The target was a bacterial 8-oxo-dGTP diphosphatase.

Target sequence: MIDVAAGVIIHNGKILIARRKVPGFSDEMWEFPGGKIRTGETPEQCLVREIREELDMEVEVIGFIGESIYKYPNRTIRLLAYVVRWLDGEPRLKDHSAVSWVSPDALDKYEFAPADVPIVRLIVESTNILSPKKANN

Starting nanobody, numbered sequentially along the chain: QVQLVESGGGLVQAGGSLRLSCAASGSTIEPYVLGWYRQAPGKQRELVAAITIRGRTNYADSVKGRFTISRDNAKNTVYLQMNSLKPGDTAVYYCNLYLGTRVIRDNYWGQGTQVTVSS

Computed backbone of the complex, before any changes:
């Protein structure tokens, strides 16, 4: 099982989604930015690192949204999704062909990678998901 | 191990039709973007058609209106229906399964099937 962190980056009520290049299509599948959690790294540390590396953005992790366990034919991934606030920088395209700021109610108009679909469902189905309760610790 | 086996190629007269099949084993096709590519002698491999998980399609301009890609997840098979064939469609046709994510880079190819269109 591979532990993966994903960031639901919020700015002005909209969510940043990123499109990876896919052979044969001008508009590739969309995902929330993130990557593999390294040994000894927290999911929060992973997201700060990955978003800086992939998008040149500085961010702050606000809270946990939920998880998705998805079985690909050769691997199982556990996607840990977090609400993330944009602090600084401008999104740059490196491994992605596009980024887009979308309202939560427009997410169903985009084709997402399968592992991200349950997270999209959580966002669409919950009025409070993007403003998670803060824990006492 | 993932294996892709193309079938349905052959010799056909111009104006005729063929249906290619690509059967996958060792993996389900469900999470993959599926494609058909072709390579004529002395030319580079080119995309012919592709289909996403949700069924959205894209075609090379040279085959639009004549070729149709489809997927059958239950049969673990992708198809290419080729109508109104032209001599310029002569090539080896390859099946492709692609999945690219933050952590997964799967890109599988078949060994190809010959299509020859005679005038």
């Amino acid at each position: 099982m591979i532990d993966v962190a994903a960031g639901v980056i919020i700015h002005n009520g909209k969510i940043l989604i990123a499109r990876r290049k896919v052979p044969g299509f001008s508009d590739e599948m969309w995902e929330f930015p993130g990557g593999k959690i390294r040994t000894g790294e927290t999911p929060e540390q992973c997201l700060v690192r990955e978003i800086r590396e992939e998008l040149d953005m500085e961010v702050e992790v606000i809270g946990f949204i939920g998880e998705s366990i998805y079985k690909y034919p050769n691997r199982t991934i556990r996607l840990l999704a977090y609400v993330v606030r944009w602090l600084d920088g401008e999104p740059r395209l490196k491994d992605h062909s596009a980024v887009s700021w979308v309202s939560p109610d427009a997410l169903d108009k985009y084709e997402f990678a399968p592992a991200d679909v349950p997270i999209v469902r959580l966002i669409v189905e919950s009025t409070n998901i993007l403003s998670p309760k803060k824990a006492n610790n | 191990q993932v294996q892709l086996v193309e079938s349905g190629g052959g010799l056909v007269q111009a104006g005729g039709s063929l249906r290619l099949s690509c059967a996958a084993s060792g993996s389900t096709i469900e999470p993959y973007v599926l494609g058909w590519y072709r390579q004529a002698p002395g030319k580079q491999r080119e995309l012919v058609a592709a289909i996403t998980i949700r069924g959205r399609t894209n075609y090379a301009d040279s085959v639009k209106g004549r070729f149709t890609i489809s997927r059958d997840n239950a049969k673990n098979t992708v198809y290419l229906q080729m109508n109104s064939l032209k001599p310029g469609d002569t090539a080896v046709y390859y099946c492709n399964l692609y999945l690219g994510t933050r952590v997964i880079r799967d890109n599988y190819w078949g060994q190809g099937t010959q299509v020859t269109v005679s005038s």

Every complex described here was modeled, so the binding outcomes are predictions and not measurements.

## Mutant 1: P31G

P31G, in CDR1, ranked better than the starting design and became the parent. The proline had rested against target Y72 and P73, whereas glycine only grazed P73. Greater backbone freedom may have let the loops resettle: binder Y32 gained a hydrogen bond to target N74 and binder T101 reached target Y72, although some contacts elsewhere were lost.

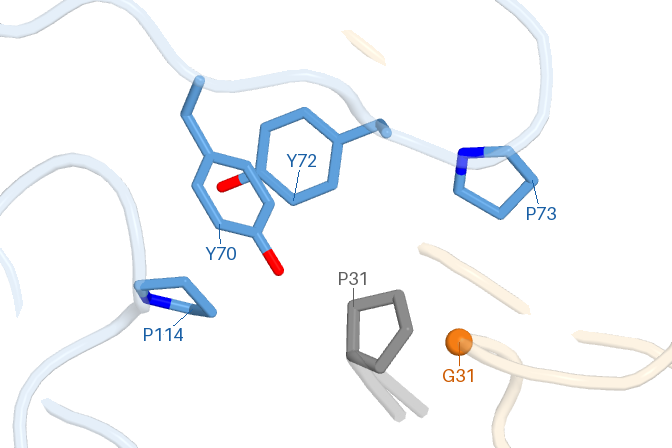
P31G near target Y72 and P73, with the old side chain in gray, the new one in orange and target residues in blue. Only one of the repeated predictions is pictured each time, with dashes for its possible hydrogen bonds; only those that persist from model to model count as bonds in the text.

## Mutant 2: T101L

Predicted binding was reduced by T101L in CDR3, and the parent was kept. Leucine retained the threonine's contact with target Y72 and added A113, while binder Y37 lost its hydrogen bond to the backbone of target P23. The contacts did not clearly explain the decline.

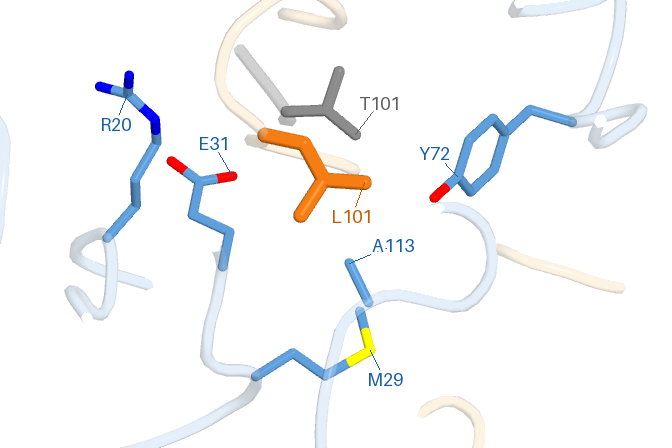
T101L with target R20, M29, E31, Y72 and A113.

## Mutant 3: Y108N

The CDR3 change Y108N ranked worse and was dropped. Tyrosine had only brushed target N74, and asparagine made no lasting contact. Binder Y32 also lost its hydrogen bond to that residue, suggesting that the larger ring had helped position its neighbors.

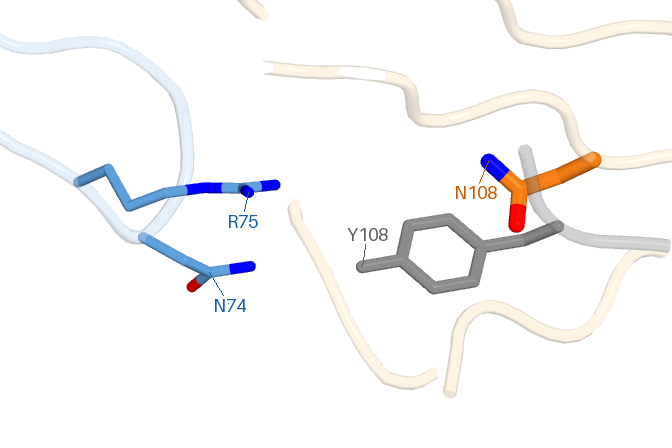
Y108N with target N74 and R75.

## Mutant 4: G100N

With G100N in CDR3, predicted binding was greatly improved, and this mutant became the parent. Glycine had made no persistent contact, but asparagine lay against target R20. Binder V33, T52 and N58 gained contacts along the target's V22–E28 loop, while binder Y32 and Y37 lost hydrogen bonds. The side chain probably filled unused space and may also have steadied CDR3.

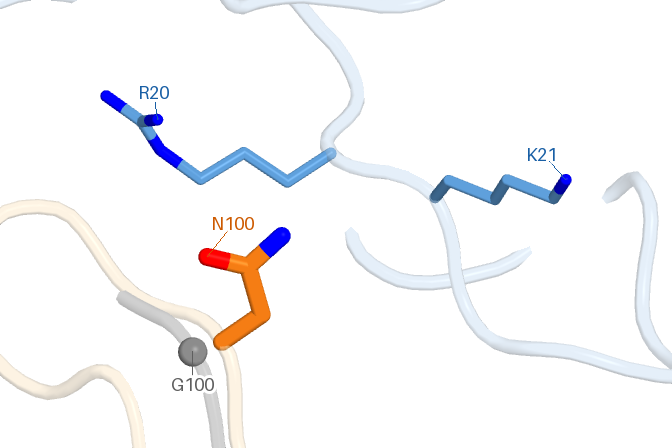
G100N with target R20 and K21.

## Mutant 5: G26L, N58S and D106K

Together, G26L (CDR1), N58S (CDR2) and D106K (CDR3) were predicted to bind far worse and were discarded. Position 26 lost a faint contact with target N74, while serine 58 preserved the hydrogen bond to the target G24 backbone. D106K removed a salt bridge to target R75, and binder L99 and I104 left target Y72. The charge reversal was a plausible cause, but it was not tested alone.

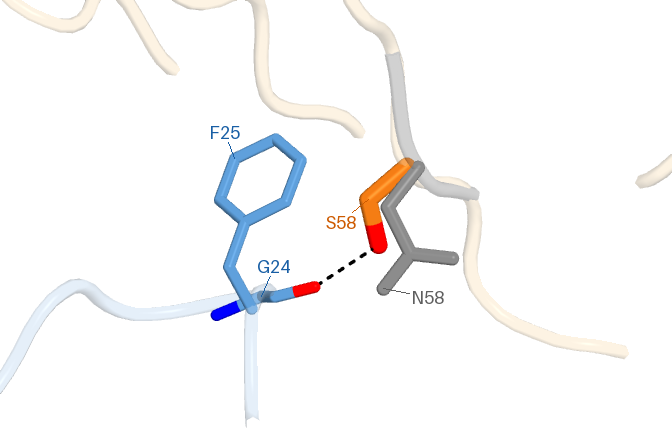
N58S with target G24 and F25, the old binder laid onto the new pose.

## Mutant 6: R56T

R56T, in CDR2, was computed to be unfavorable and was not kept. Arginine had lain against target F25 and formed salt bridges with D27 and E28. The short, neutral threonine scarcely reached target F25 and E111, and offered no charge to the acidic loop.

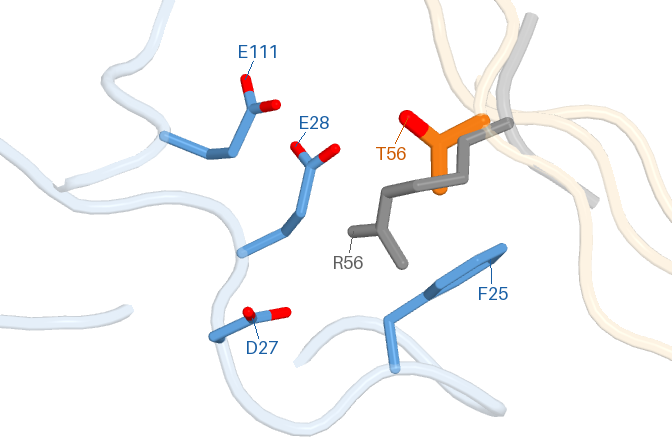
R56T with target F25, D27, E28 and E111.

## Mutant 7: R56K

R56K left predicted binding essentially unchanged, so the parent stood. Lysine reproduced both the packing on target F25 and the salt bridges to D27 and E28. A long, positive side chain thus appeared sufficient here.

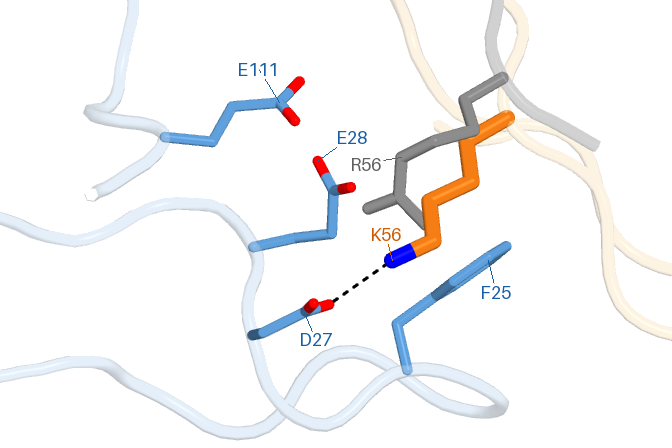
R56K with target F25, D27, E28 and E111.

## Mutant 8: T101L

Made again in the parent that now carried N100, T101L ranked about the same and was not adopted. Leucine extended the contact with target Y72 to M29, E31 and A113, and binder N100 and R102 gained hydrogen bonds. Binder L99, however, lost target Y72, and binder R102 lost target L79. The earlier penalty had disappeared, suggesting that the effect depended on the surrounding loop.

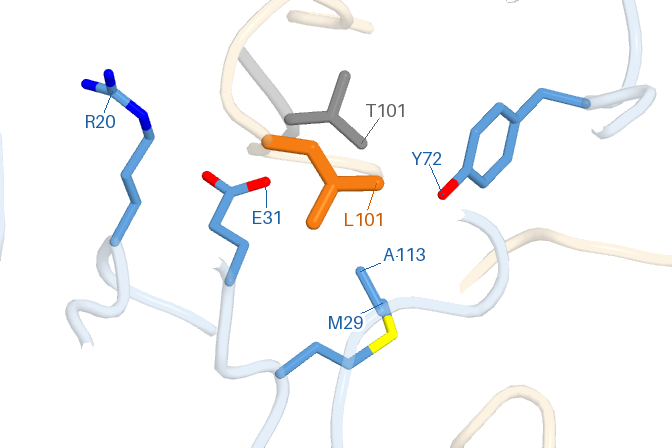
T101L in the N100 background, with target R20, M29, E31, Y72 and A113.

## Mutant 9: R56K, Y98F and T101L

The combination of R56K, Y98F and T101L was predicted to bind better, and all three passed into the new parent. Lysine 56 packed on target F25 and E28, keeping the salt bridge to E28 but not D27. In CDR3, phenylalanine 98 gave up the tyrosine's hydrogen bond to the target K21 backbone and covered V22 as well as P23, a suitably nonpolar surface. Binder N100 now bonded to that backbone instead, and leucine 101 again reached target M29, E31, Y72 and A113. R56K and T101L had each been neutral in the same parent, so the gain could have come from Y98F or from the changes acting together.

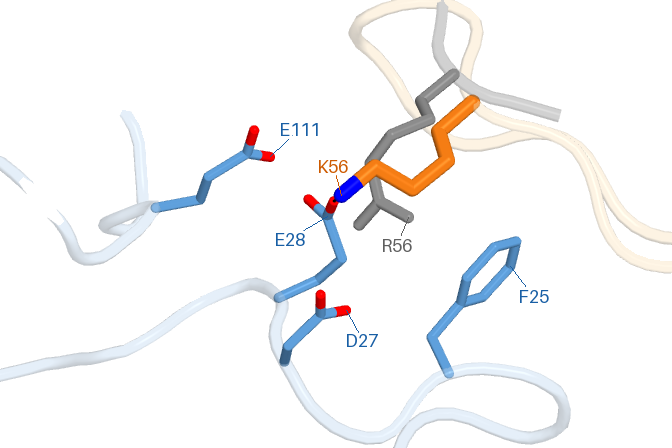
R56K with target F25, D27, E28 and E111.

## Mutant 10: I53W

I53W, in CDR2, ranked worse and was set aside. Tryptophan kept the isoleucine's contact with target M29 and added P114, but binder R54 lost its hydrogen bond to the target F112 backbone. The bulky ring may have displaced its neighbor.

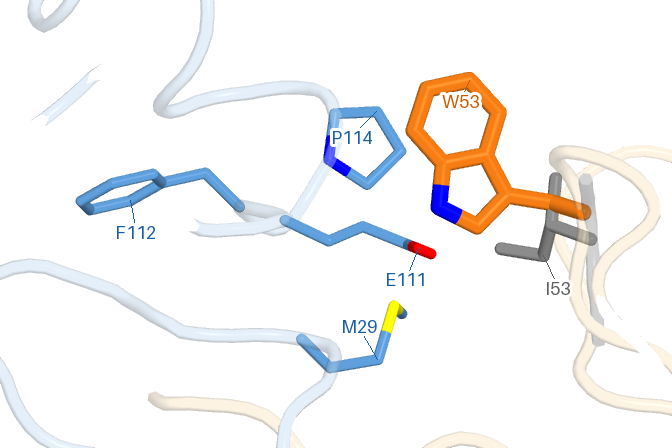
I53W with target M29, E111, F112 and P114.

## Mutant 11: E30W

Predicted binding was about the same with E30W in CDR1, and the parent remained. Glutamate had skimmed target P73, and tryptophan did little more against K71 and P73. The position seemed too peripheral to benefit from a large ring.

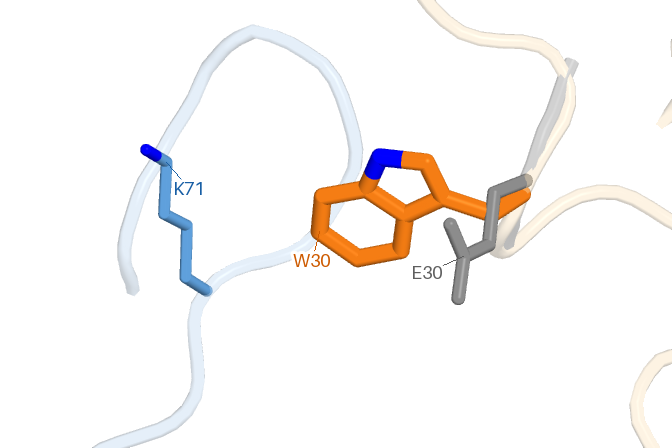
E30W with target K71.

## Mutant 12: V103E

The CDR3 change V103E was computed to be roughly neutral and was not retained. Glutamate kept the valine's contacts with target V4 and K36 and exchanged G35 for I77. It also brought a like charge near target E31, which lost its salt bridge to binder R102. The contacts did not explain why this was tolerated.

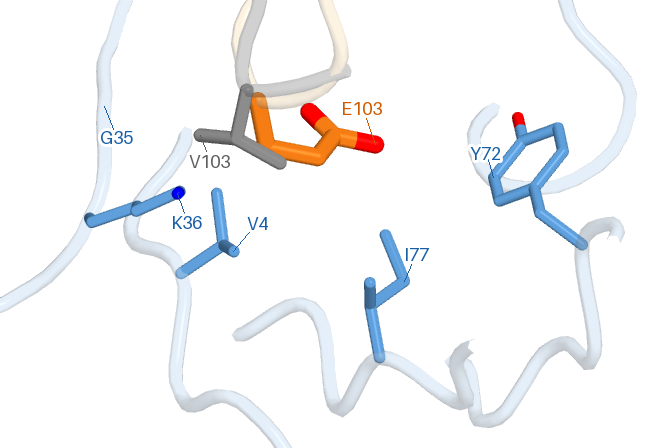
V103E with target V4, G35, K36, Y72 and I77.

## Mutant 13: Y32I

Y32I, in CDR1, ranked far worse and was rejected. Tyrosine had packed against target P73, a common pairing of an aromatic ring with proline. The mutant could not be placed reliably on the target, so its contacts were unknown. The ring may have supported either the interface or the binder's own loops.

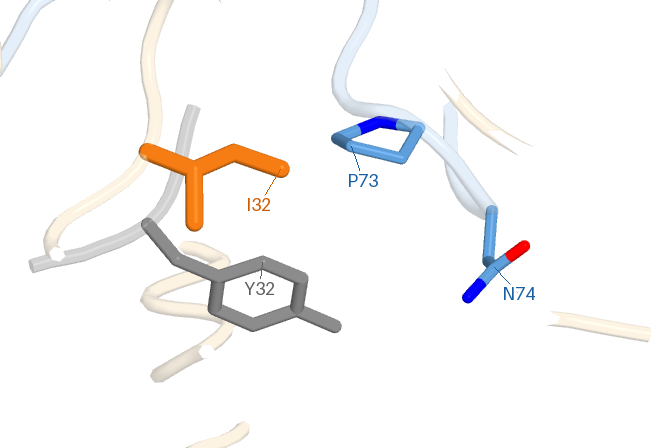
Y32I with target P73 and N74.

## Mutant 14: E30R

E30R made no appreciable difference to predicted binding and was not carried forward. Arginine, like glutamate, made only glancing contact with target P73. Tolerance of opposite charges and of tryptophan suggested that this position was largely exposed to solvent.

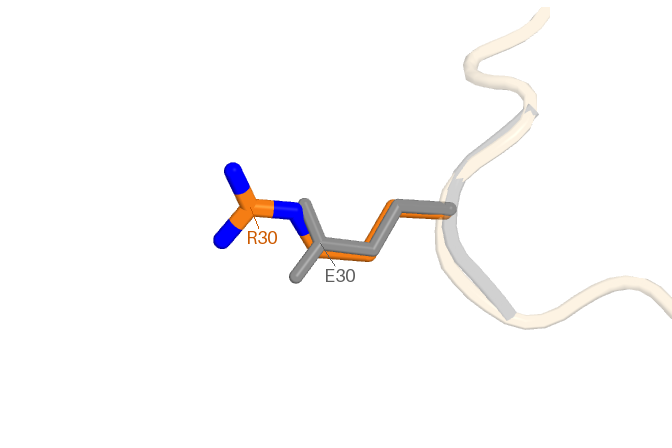
E30R, with no target residue near enough to be drawn.

## Mutant 15: T52L, I53V and D106E

Combining T52L and I53V in CDR2 with D106E in CDR3 greatly reduced predicted binding, and the parent was kept. Position 52 moved from target F25 and E28 to E111, while valine 53 held M29 and added P114. Glutamate 106 hydrogen-bonded to target N74 in place of the salt bridge to R75. Binder V33 and A50 also lost target V22 and F25, respectively. A looser hold on that loop and the lost bridge were both plausible causes, but no change could be singled out.

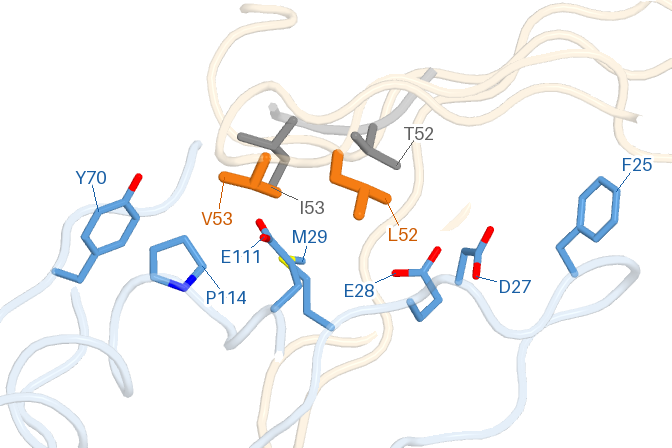
T52L and I53V with target F25, E28, M29, E111 and P114.

## Mutant 16: R105W

R105W, in CDR3, was predicted to bind worse and was abandoned. Arginine had packed against target R20 despite their like charges. Tryptophan made no stable contact, and binder L101 lost target E31. The packing was apparently worth more than relief from any repulsion.

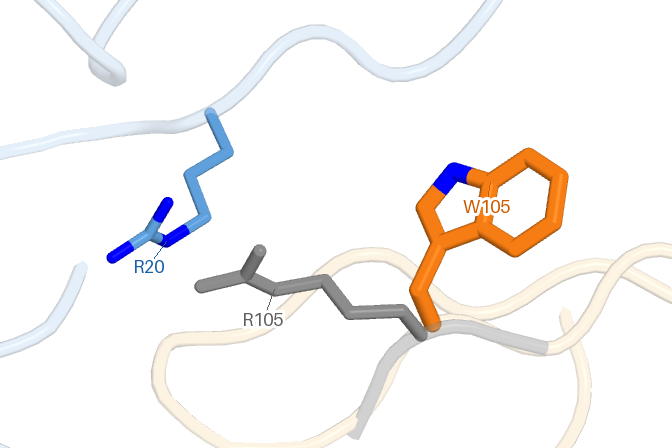
R105W with target R20.

## Mutant 17: K56S

K56S ranked worse, leaving the parent in place. Serine hydrogen-bonded to target E28 but lost the lysine's salt bridge and its packing on F25 and E28. As with threonine, a short polar group seemed a poor substitute for length and positive charge.

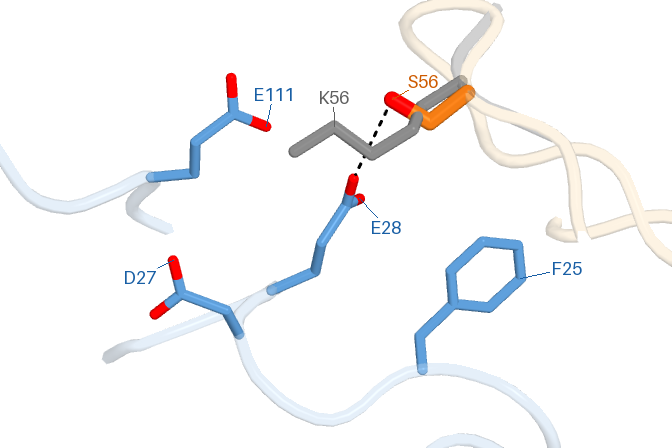
K56S with target F25, D27, E28 and E111.

## Mutant 18: L101N

L101N was computed to be strongly unfavorable and was not adopted. Leucine had fitted among target M29, E31, Y72 and A113, whereas asparagine only grazed R20, E31 and Y72. Binder N100 and R102 also lost hydrogen bonds. Since threonine had served adequately in earlier parents, the site probably needed some nonpolar surface, which the amide could not supply.

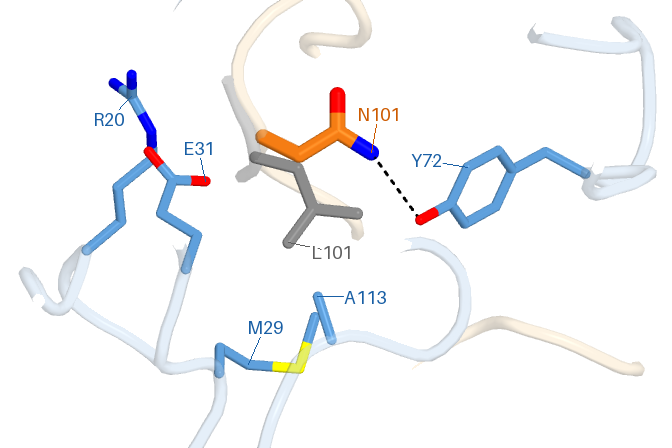
L101N with target R20, M29, E31, Y72 and A113.

## The final design

Mutant 9 was the best design overall. It carried P31G, R56K, Y98F, G100N and T101L, ranked far better than the start and had a confidently modeled interface.

Final sequence: QVQLVESGGGLVQAGGSLRLSCAASGSTIEGYVLGWYRQAPGKQRELVAAITIRGKTNYADSVKGRFTISRDNAKNTVYLQMNSLKPGDTAVYYCNLFLNLRVIRDNYWGQGTQVTVSS

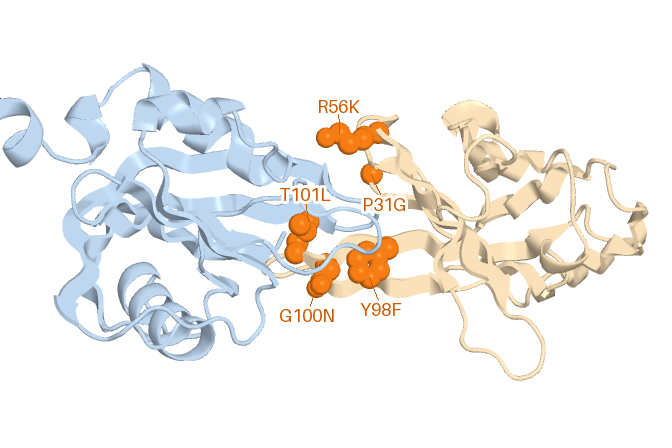
The final complex, with the target in pale blue, the binder in pale orange and side chains that differ from the start as orange spheres.

The predictions favored a binder whose CDR3 lay closely against the target's R20, E31 and Y72 region. Asparagine at binder position 100, beside target R20, gave the largest single gain. Position 101 accepted leucine once N100 was present, or threonine in the earlier parents, but not asparagine. Phenylalanine at 98 suited target V22 and P23, although its contribution was never isolated, and arginine was preferred to tryptophan at 105. Binder R102 formed salt bridges with target E31 and D116 but was never varied.

In CDR2, the models favored lysine or arginine at 56, against target F25 and the acidic residues beside it, and isoleucine over tryptophan at 53. In CDR1, they favored glycine at 31 and tyrosine at 32, near target P73. Position 30 was permissive, and 103 tolerated glutamate.

The predictions argued against short, neutral residues at 56, isoleucine at 32 and asparagine at 108. More tentatively, they favored keeping binder D106 paired with target R75, since both combinations that broke this salt bridge ranked far worse.